# Mutating an antibody Fv against an ArsR-type protein

The target is an HTH arsR-type domain-containing protein from unclassified Candidatus Saccharibacteria.

Target sequence, possibly a single domain: MMNVRQVEKIVKGFANRRRIQILMIIENNPGITLYEIAQKAKIRFRNASEHTRKLAEAELIVKKYKAQTVEHRLTDRGRKALKFCRIIE

Starting Fv, numbered sequentially along each chain: VH: QVQLQQSGPELVKPGASVKMSCKASGYTFTDYEIGWVKQRTGQGLEWIGEIVPRYGITYYNEKFKDKATLTADKSSNTAYMQLSSLTSEDSAVYFCAREDPRPGRGMDYWGQGTTVTVSS VL: DIELTQSPASLSASVGETVTITCRASGNADNNIAWYQQKQGKSPQLLVYKASNLADGVPSRFSGSGSGTQYSLKINSLQPEDFGSYYCQHDSEELTSTFGGGTKLEIK

This is the structural model for those sequences.
Amino acid sequence: MMNVRQVEKIVKGFANRRRIQILMIIENNPGITLYEIAQKAKIRFRNASEHTRKLAEAELIVKKYKAQTVEHRLTDRGRKALKFCRIIE
Amino acid sequence: QVQLQQSGPELVKPGASVKMSCKASGYTFTDYEIGWVKQRTGQGLEWIGEIVPRYGITYYNEKFKDKATLTADKSSNTAYMQLSSLTSEDSAVYFCAREDPRPGRGMDYWGQGTTVTVSS
Amino acid sequence: DIELTQSPASLSASVGETVTITCRASGNADNNIAWYQQKQGKSPQLLVYKASNLADGVPSRFSGSGSGTQYSLKINSLQPEDFGSYYCQHDSEELTSTFGGGTKLEIK
Repeated sequence: MMNVRQVEKIVKGFANRRRIQILMIIENNPGITLYEIAQKAKIRFRNASEHTRKLAEAELIVKKYKAQTVEHRLTDRGRKALKFCRIIE
Repeated sequence: QVQLQQSGPELVKPGASVKMSCKASGYTFTDYEIGWVKQRTGQGLEWIGEIVPRYGITYYNEKFKDKATLTADKSSNTAYMQLSSLTSEDSAVYFCAREDPRPGRGMDYWGQGTTVTVSS
Repeated sequence: DIELTQSPASLSASVGETVTITCRASGNADNNIAWYQQKQGKSPQLLVYKASNLADGVPSRFSGSGSGTQYSLKINSLQPEDFGSYYCQHDSEELTSTFGGGTKLEIK
């Protein structure tokens, strides 16, 4: 049985062109930092920060805290979200 | 209270450089960005660029990327803009302004402006 | 880059009138429009962000609206302190920001 509230949260997490782009950037660059995400997406640092926060809240990425930086990786759910996007393209 | 105090007016000759300051108080300097805006006498506002003081990350309007250099000193809560190779086109008031770390909130607090006059 | 065209460039109105200033974007601005007031000789002050949200301390006679490529700032019941220049700004998450050309509001 589908939990529609949970599915809504997940879908809202990636229903944005920049967040889909960021998922692809992270897919191609596991462990990428926030600064590098902003540079590759060609967006301001603060916008990248907000997008990765929303992606993490939807459990599409995980953040791994290092001494001086934060690394970003896809979850299994994040990989499935990208697969869905490619199917419906 | 949030305040951005800018350095005083500058009278400079063509070809010189000038460096102006924007000292922040009343908030955590590294939690916000600083944008810079040009206004020539009787003219509108032009966005020059912005800096993320925590990391020193800069973004420039293409028009200004070879004219302006943005820096920040976290220890003094001060942002700086240097203008190089000055011409009469650079005579203007230059504002610094704080940008909220939440996107789309605009420039909520502005400095009083620094007037630069380039004359022969 | 998105260009902003403000109209009118200048406007005269009497105290108590209602005026509307428009800002047209060359592409979808996605409600990332802010409005500023600048009184002569002063720094700009934020009035509206995200097209329709009033900034703290801004009188309720100011309102913003619009979507897509068309945005407006409305000032109800003009007061003497409202004269000055008004600017829209597109705060793009791309690497640039753009101001409109401005509207000078003169009180008759």

All structures and outcomes here come from computation, and none from measurement.

## VH E50G, VH P101Y and VL S92W

Q: In the starting design, our first template, VH Glu50 forms salt bridges with target Arg44 and Arg46, VH Pro101 grazes Arg46, and VL Ser92 makes a backbone hydrogen bond to Arg44. Do these mutations strengthen or weaken the predicted complex?

A: They weaken it. Gly50 has no steady contact, Tyr101 only grazes Arg46, and Trp92 packs against target Asn47 and His51. Losing an acid beside the arginines is a plausible cause.

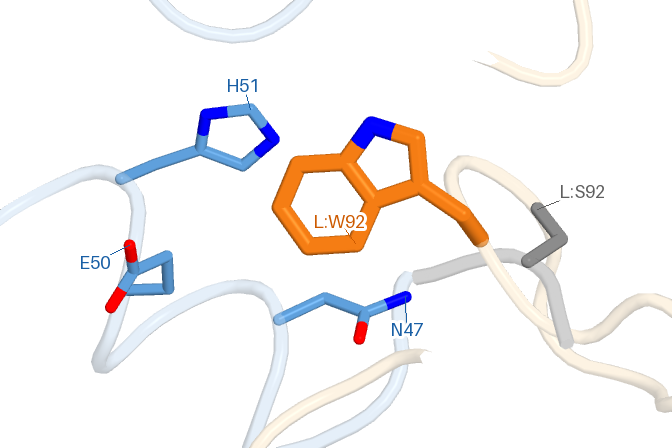
VL S92W with target Asn47, Glu50 and His51 (old side chain gray, new orange, target blue). The close-ups each come from a single predicted structure, whose polar contacts are dashed; some don't hold up in repeat predictions, and the text doesn't count them.

## VH R102H

Q: VH Arg102 has no steady target contact. True or false: R102H weakens predicted binding.

A: False; it barely shifts. His102 only brushes target Glu50, so this position seems peripheral.

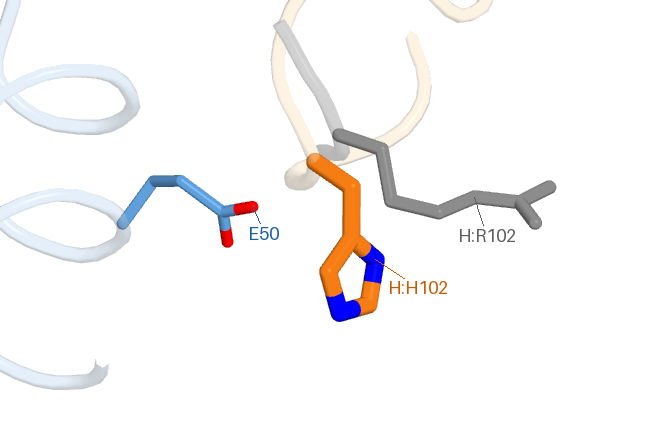
VH R102H with target Glu50.

## VH Y55F

Q: VH Tyr55 packs against target Phe45. Is predicted binding preserved with Y55F?

A: Yes, essentially. Phe55 packs the same way, suggesting the hydroxyl is dispensable.

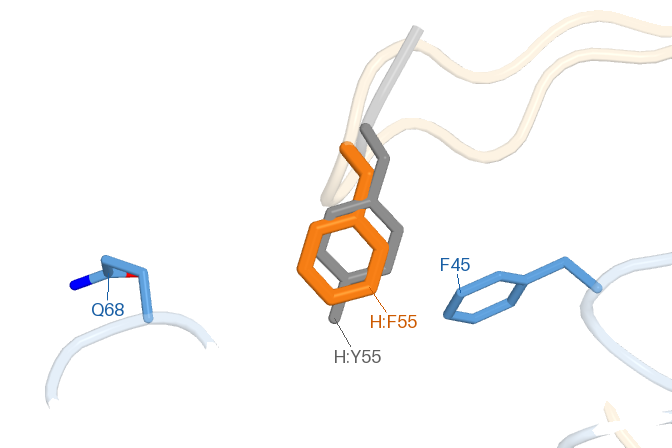
VH Y55F with target Phe45 and Gln68.

## VL L95I and VL T96S

Q: VL Leu95 rests on target Lys42 and Ile43, and VL Thr96 makes a backbone hydrogen bond to Arg44. Is this mutant a predicted gain, loss or neutral?

A: A gain, and it becomes the template. Ile95 packs on Ile43 and Arg44, while Ser96 keeps the hydrogen bond. The pair may fit better around Arg44.

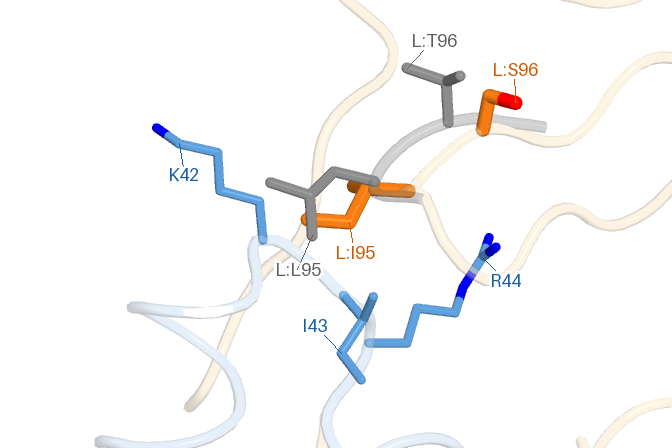
VL L95I and T96S with target Lys42, Ile43 and Arg44.

## VH Y55L, VH Y59P and VL S92Y

Q: VH Tyr55 contacts target Phe45, VH Tyr59 packs on Arg44 and hydrogen-bonds to Phe45's backbone, and VL Ser92 bonds to Arg44. Do these mutations strengthen or weaken the modelled complex?

A: They weaken it greatly, leaving no reliable pose. Proline might distort the strand beside CDR-H2, but no mutation can be singled out.

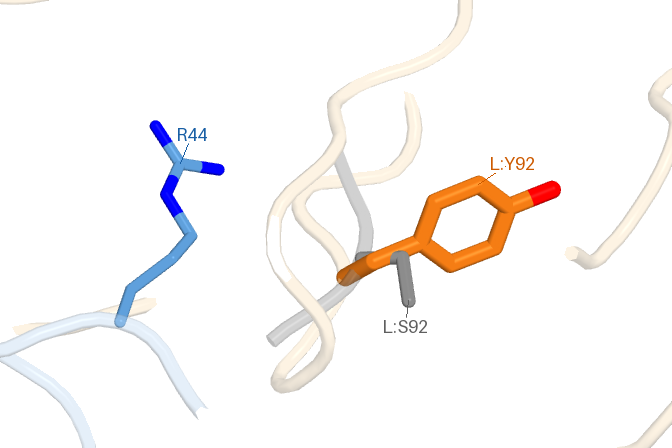
VL S92Y with target Arg44.

## VH R102K

Q: VH Arg102 makes no lasting target contact. True or false: R102K lowers predicted affinity.

A: False; it hardly changes, and the template stays. Lys102 keeps the charge and merely skims target Arg46.

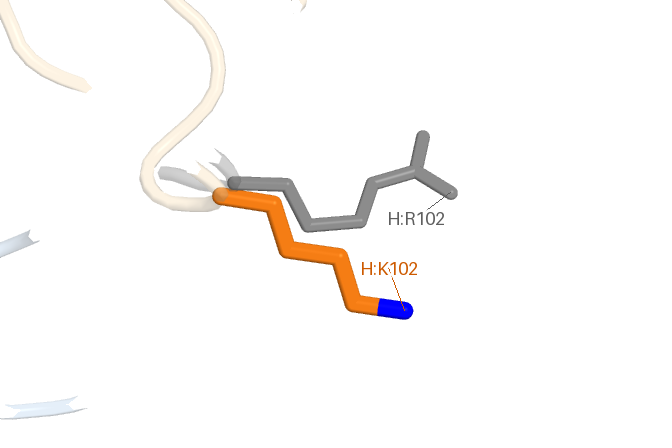
Close-up of VH R102K.

## VH E33Y, VL E94W and VL S97Q

Q: VH Glu33 forms a salt bridge with target Arg46, VL Glu94 pairs with Arg17 and Arg18, and VL Ser97 grazes Arg44. Is predicted binding preserved?

A: No, it falls sharply. Tyr33 packs on Arg46, Trp94 brushes Arg18 and Arg44, and Gln97 hydrogen-bonds to Arg44. These contacts probably cannot replace the lost charge pairing.

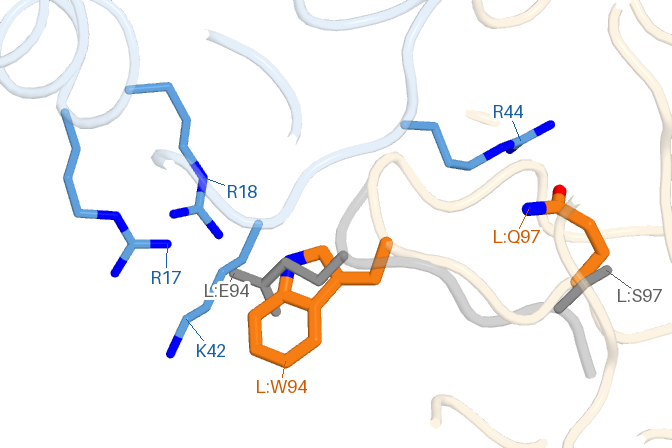
VL E94W and S97Q with target Arg17, Arg18, Lys42 and Arg44.

## VH D100E, VH R102K and VL D91E

Q: VH Asp100 grazes target Arg46, VH Arg102 lacks a steady partner, and VL Asp91 forms salt bridges with Arg44 and Arg46. Is the prediction a gain, loss or neutral?

A: A gain, so all three enter the template. Glu91 pairs only with Arg46, Glu100 and Lys102 stay marginal, and VL Ser97 now hydrogen-bonds to Arg44. Since R102K alone was neutral, the longer acids may be adjusting the fit.

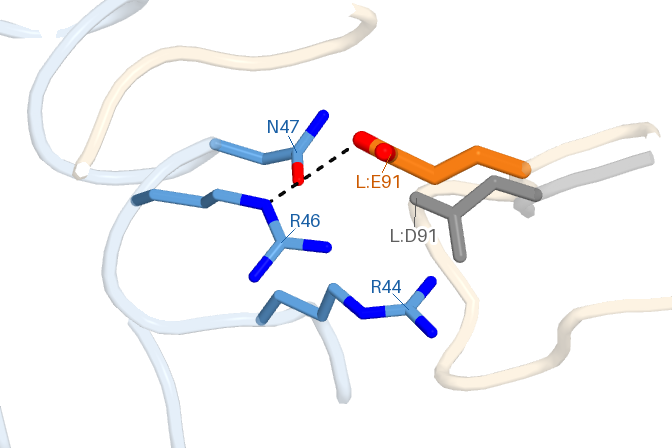
VL D91E with target Arg44, Arg46 and Asn47.

## VH E50I and VL E93Y

Q: VH Glu50 pairs with target Arg44 and Arg46. VL Glu93 pairs with Arg18, packs on Ile43 and Asn47, and hydrogen-bonds to His51 and Arg44's backbone. Do these mutations strengthen or weaken the predicted complex?

A: They weaken it severely, and no dependable pose emerges. Removing two well-connected acids is the likely reason.

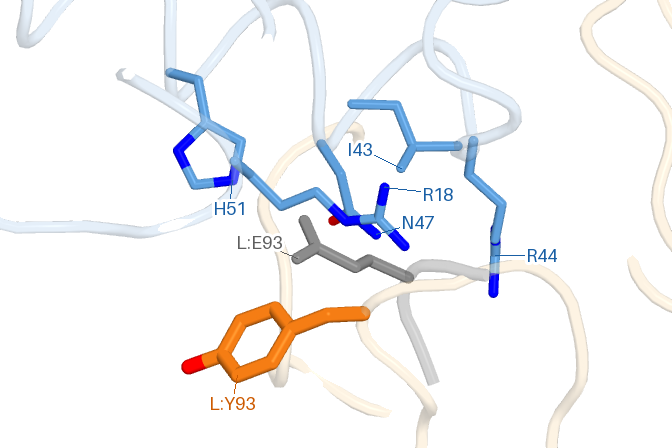
VL E93Y with target Arg18, Ile43, Arg44, Asn47 and His51.

## VH E33K

Q: VH Glu33 packs against target Arg46 and forms a salt bridge with it. True or false: E33K weakens predicted binding.

A: True, by a wide margin, with no convincing pose. Lysine probably repels the arginine that glutamate attracts.

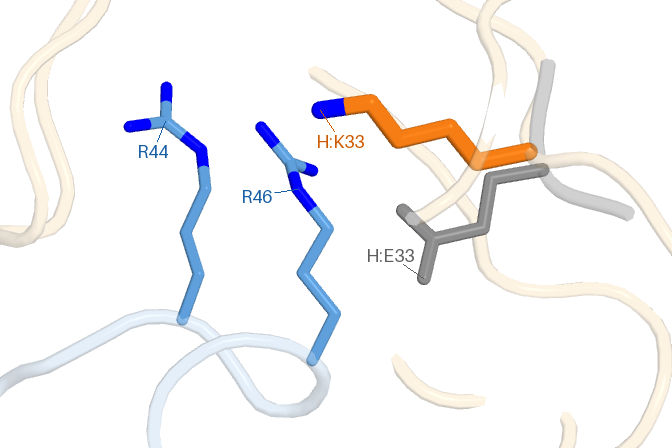
VH E33K with target Arg44 and Arg46.

## VH Y55F in the updated template

Q: VH Tyr55 still lies against target Phe45. Does Y55F preserve predicted binding here?

A: Yes, essentially. Either ring packs on Phe45, and the template keeps tyrosine.

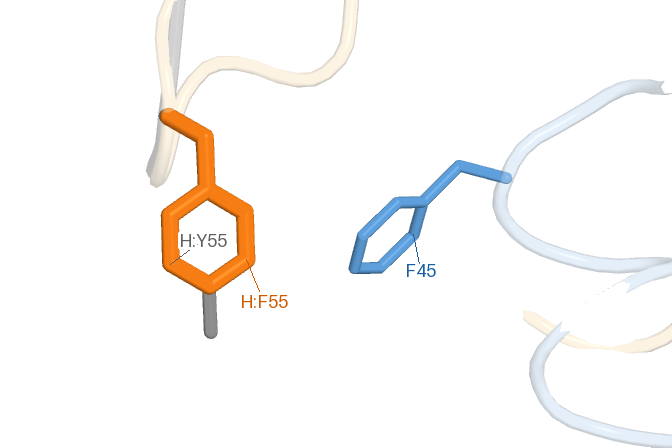
VH Y55F with target Phe45.

## VH E50Y and VH P101V

Q: VH Glu50 bridges target Arg44 and Arg46, while VH Pro101 skims Arg46. Is this mutant a predicted gain, loss or neutral?

A: A large loss. Val101 stays marginal, and Tyr50 packs on Arg44 without pairing charges. Nearby acids turn to Arg44, while VL Ser92 and Ser96 lose their bonds to it. Removing Glu50 seems to unsettle the network.

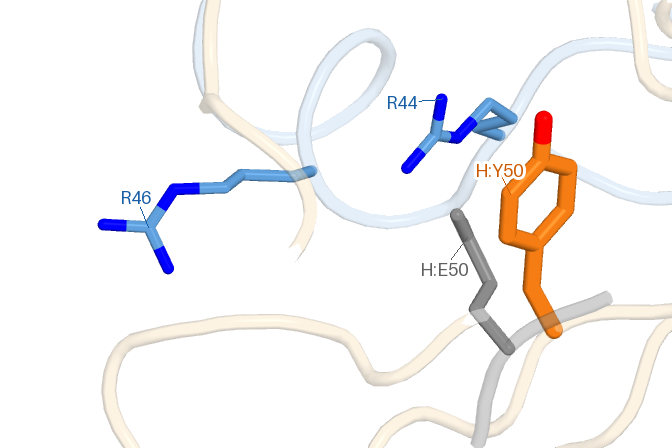
VH E50Y with target Arg44 and Arg46.

## VH Y59M

Q: VH Tyr59 packs on target Arg44 and Phe45 and hydrogen-bonds to Phe45's backbone. Does Y59M strengthen or weaken the modelled complex?

A: It strengthens it and joins the template. Met59 keeps the packing without the hydrogen bond, and framework VH Trp47 now packs on Arg44 in place of VH Glu50. A flexible side chain may let Arg44 settle better.

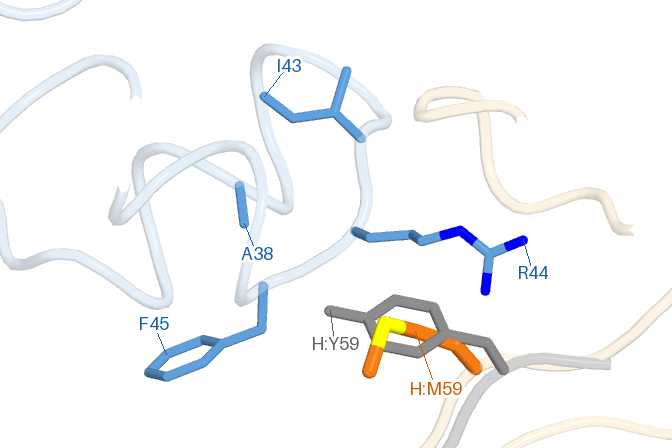
VH Y59M with target Ala38, Ile43, Arg44 and Phe45.

## VH I57F, VL E93P and VL E94Y

Q: VH Ile57 contacts target Tyr35 and Phe45. VL Glu93 and Glu94 pair with Arg18, and Glu94 also with Arg17. True or false: this mutant is a weaker predicted binder.

A: True, much weaker. Phe57 additionally reaches target Ala38 and Gln39, Pro93 keeps the backbone bond to Arg44, and Tyr94 packs on Arg18 and Ile43. The lost salt bridges probably outweigh the added packing.

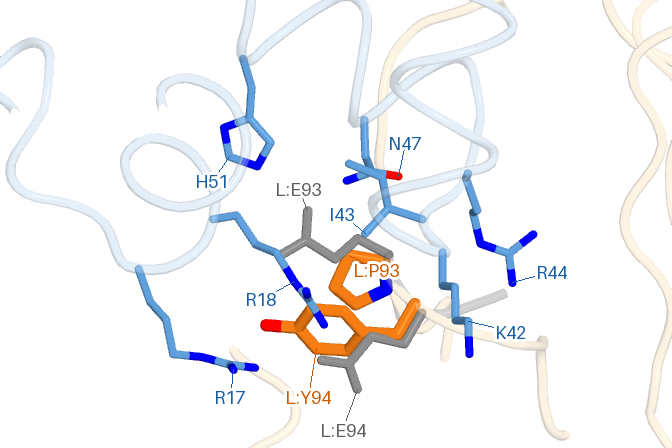
VL E93P and E94Y with target residues including Arg17, Arg18, Arg44 and His51.

## VL E93W and VL E94Y

Q: VL Glu93 and Glu94 supply the charge pairing with target Arg17 and Arg18. Is predicted binding preserved with these aromatics?

A: No, it drops steeply, with no trustworthy pose. With VH unchanged, this suggests the acidic pair matters in its own right.

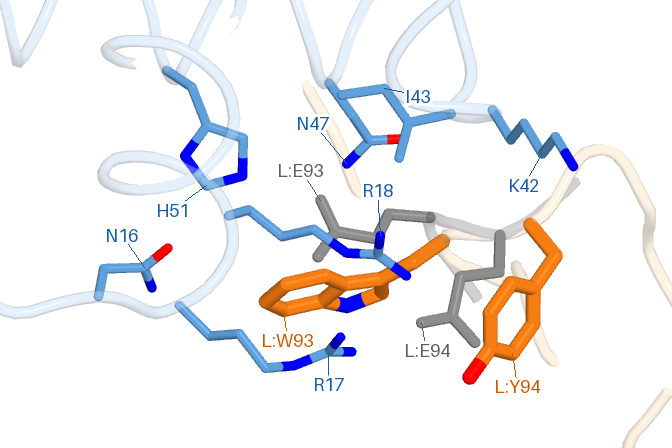
VL E93W and E94Y with target residues including Arg17, Arg18 and His51.

## VL S97F

Q: VL Ser97 hydrogen-bonds to target Arg44. Is S97F a predicted gain, loss or neutral?

A: A large loss. Phe97 packs on Arg44 but cannot make that bond, and VH Trp47 loses its contact there. The ring may crowd the pocket.

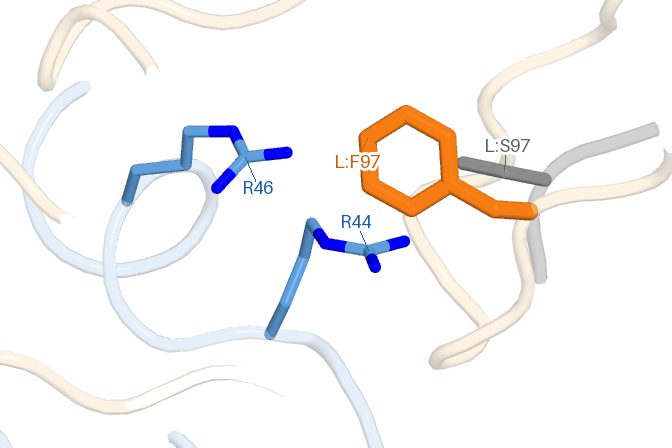
VL S97F with target Arg44 and Arg46.

## VH P103E

Q: VH Pro103 packs against target Arg46, Asn47 and Glu50. Does P103E strengthen or weaken the predicted complex?

A: It weakens it greatly. Glu103 only brushes those residues. It may loosen CDR-H3 or repel target Glu50.

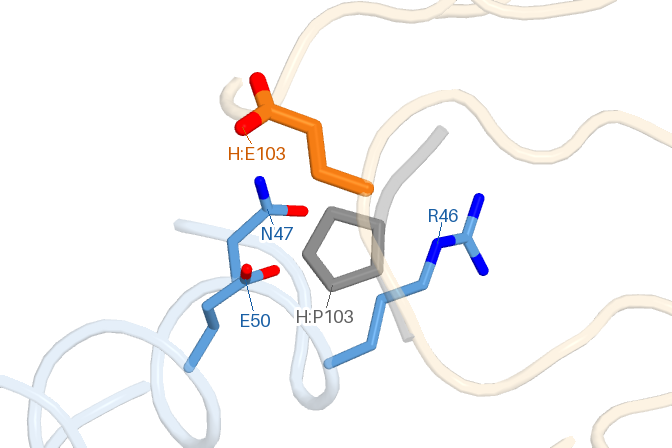
VH P103E with target Arg46, Asn47 and Glu50.

## VL E91L

Q: VL Glu91 forms a salt bridge with target Arg46. True or false: E91L lowers predicted affinity.

A: True. Leu91 has no steady contact, and the VL Glu94 bridge to Arg17 and Ser97 bond to Arg44 also disappear. Both acids work here, so charge appears important.

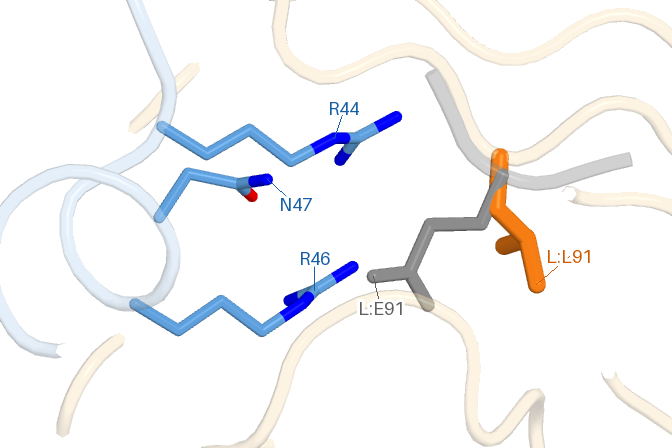
VL E91L with target Arg44, Arg46 and Asn47.

## The resulting design

The best design carries VH Y59M, D100E and R102K with VL D91E, L95I and T96S. Its interface is confidently modelled, and its predicted binding is far better than the start's.

Final sequence: VH: QVQLQQSGPELVKPGASVKMSCKASGYTFTDYEIGWVKQRTGQGLEWIGEIVPRYGITMYNEKFKDKATLTADKSSNTAYMQLSSLTSEDSAVYFCAREEPKPGRGMDYWGQGTTVTVSS VL: DIELTQSPASLSASVGETVTITCRASGNADNNIAWYQQKQGKSPQLLVYKASNLADGVPSRFSGSGSGTQYSLKINSLQPEDFGSYYCQHESEEISSTFGGGTKLEIK

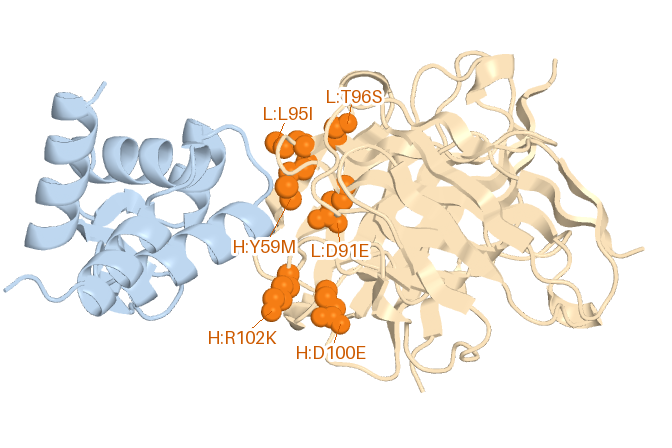
The final complex, with target pale blue, binder pale orange and mutated side chains as orange spheres.

## What the target wants

The predictions favor acids facing the target's arginines: VH Glu33, Glu50 and Glu99 and VL Glu91 around Arg44 and Arg46, and VL Glu93 and Glu94 at Arg17 and Arg18. Single mutations support this at VH 33 and VL 91. The other acids change only in combinations, and Glu99 is untested.

Beside target Arg44, the favored design has VH Trp47, VL Ile95 and small polar serines at VL 92, 96 and 97. Target Phe45 meets a nonpolar surface of VH Val52, Ile57, Met59 and either Tyr or Phe at 55. VH 103 favors compact proline over glutamate, while VH 102 tolerates Arg, His or Lys.

The predictions argue against reversing the charge at VH 33, trading arginine-facing acids for nonpolar or aromatic residues, placing a bulky ring at VL 97, or adding an acid next to target Glu50.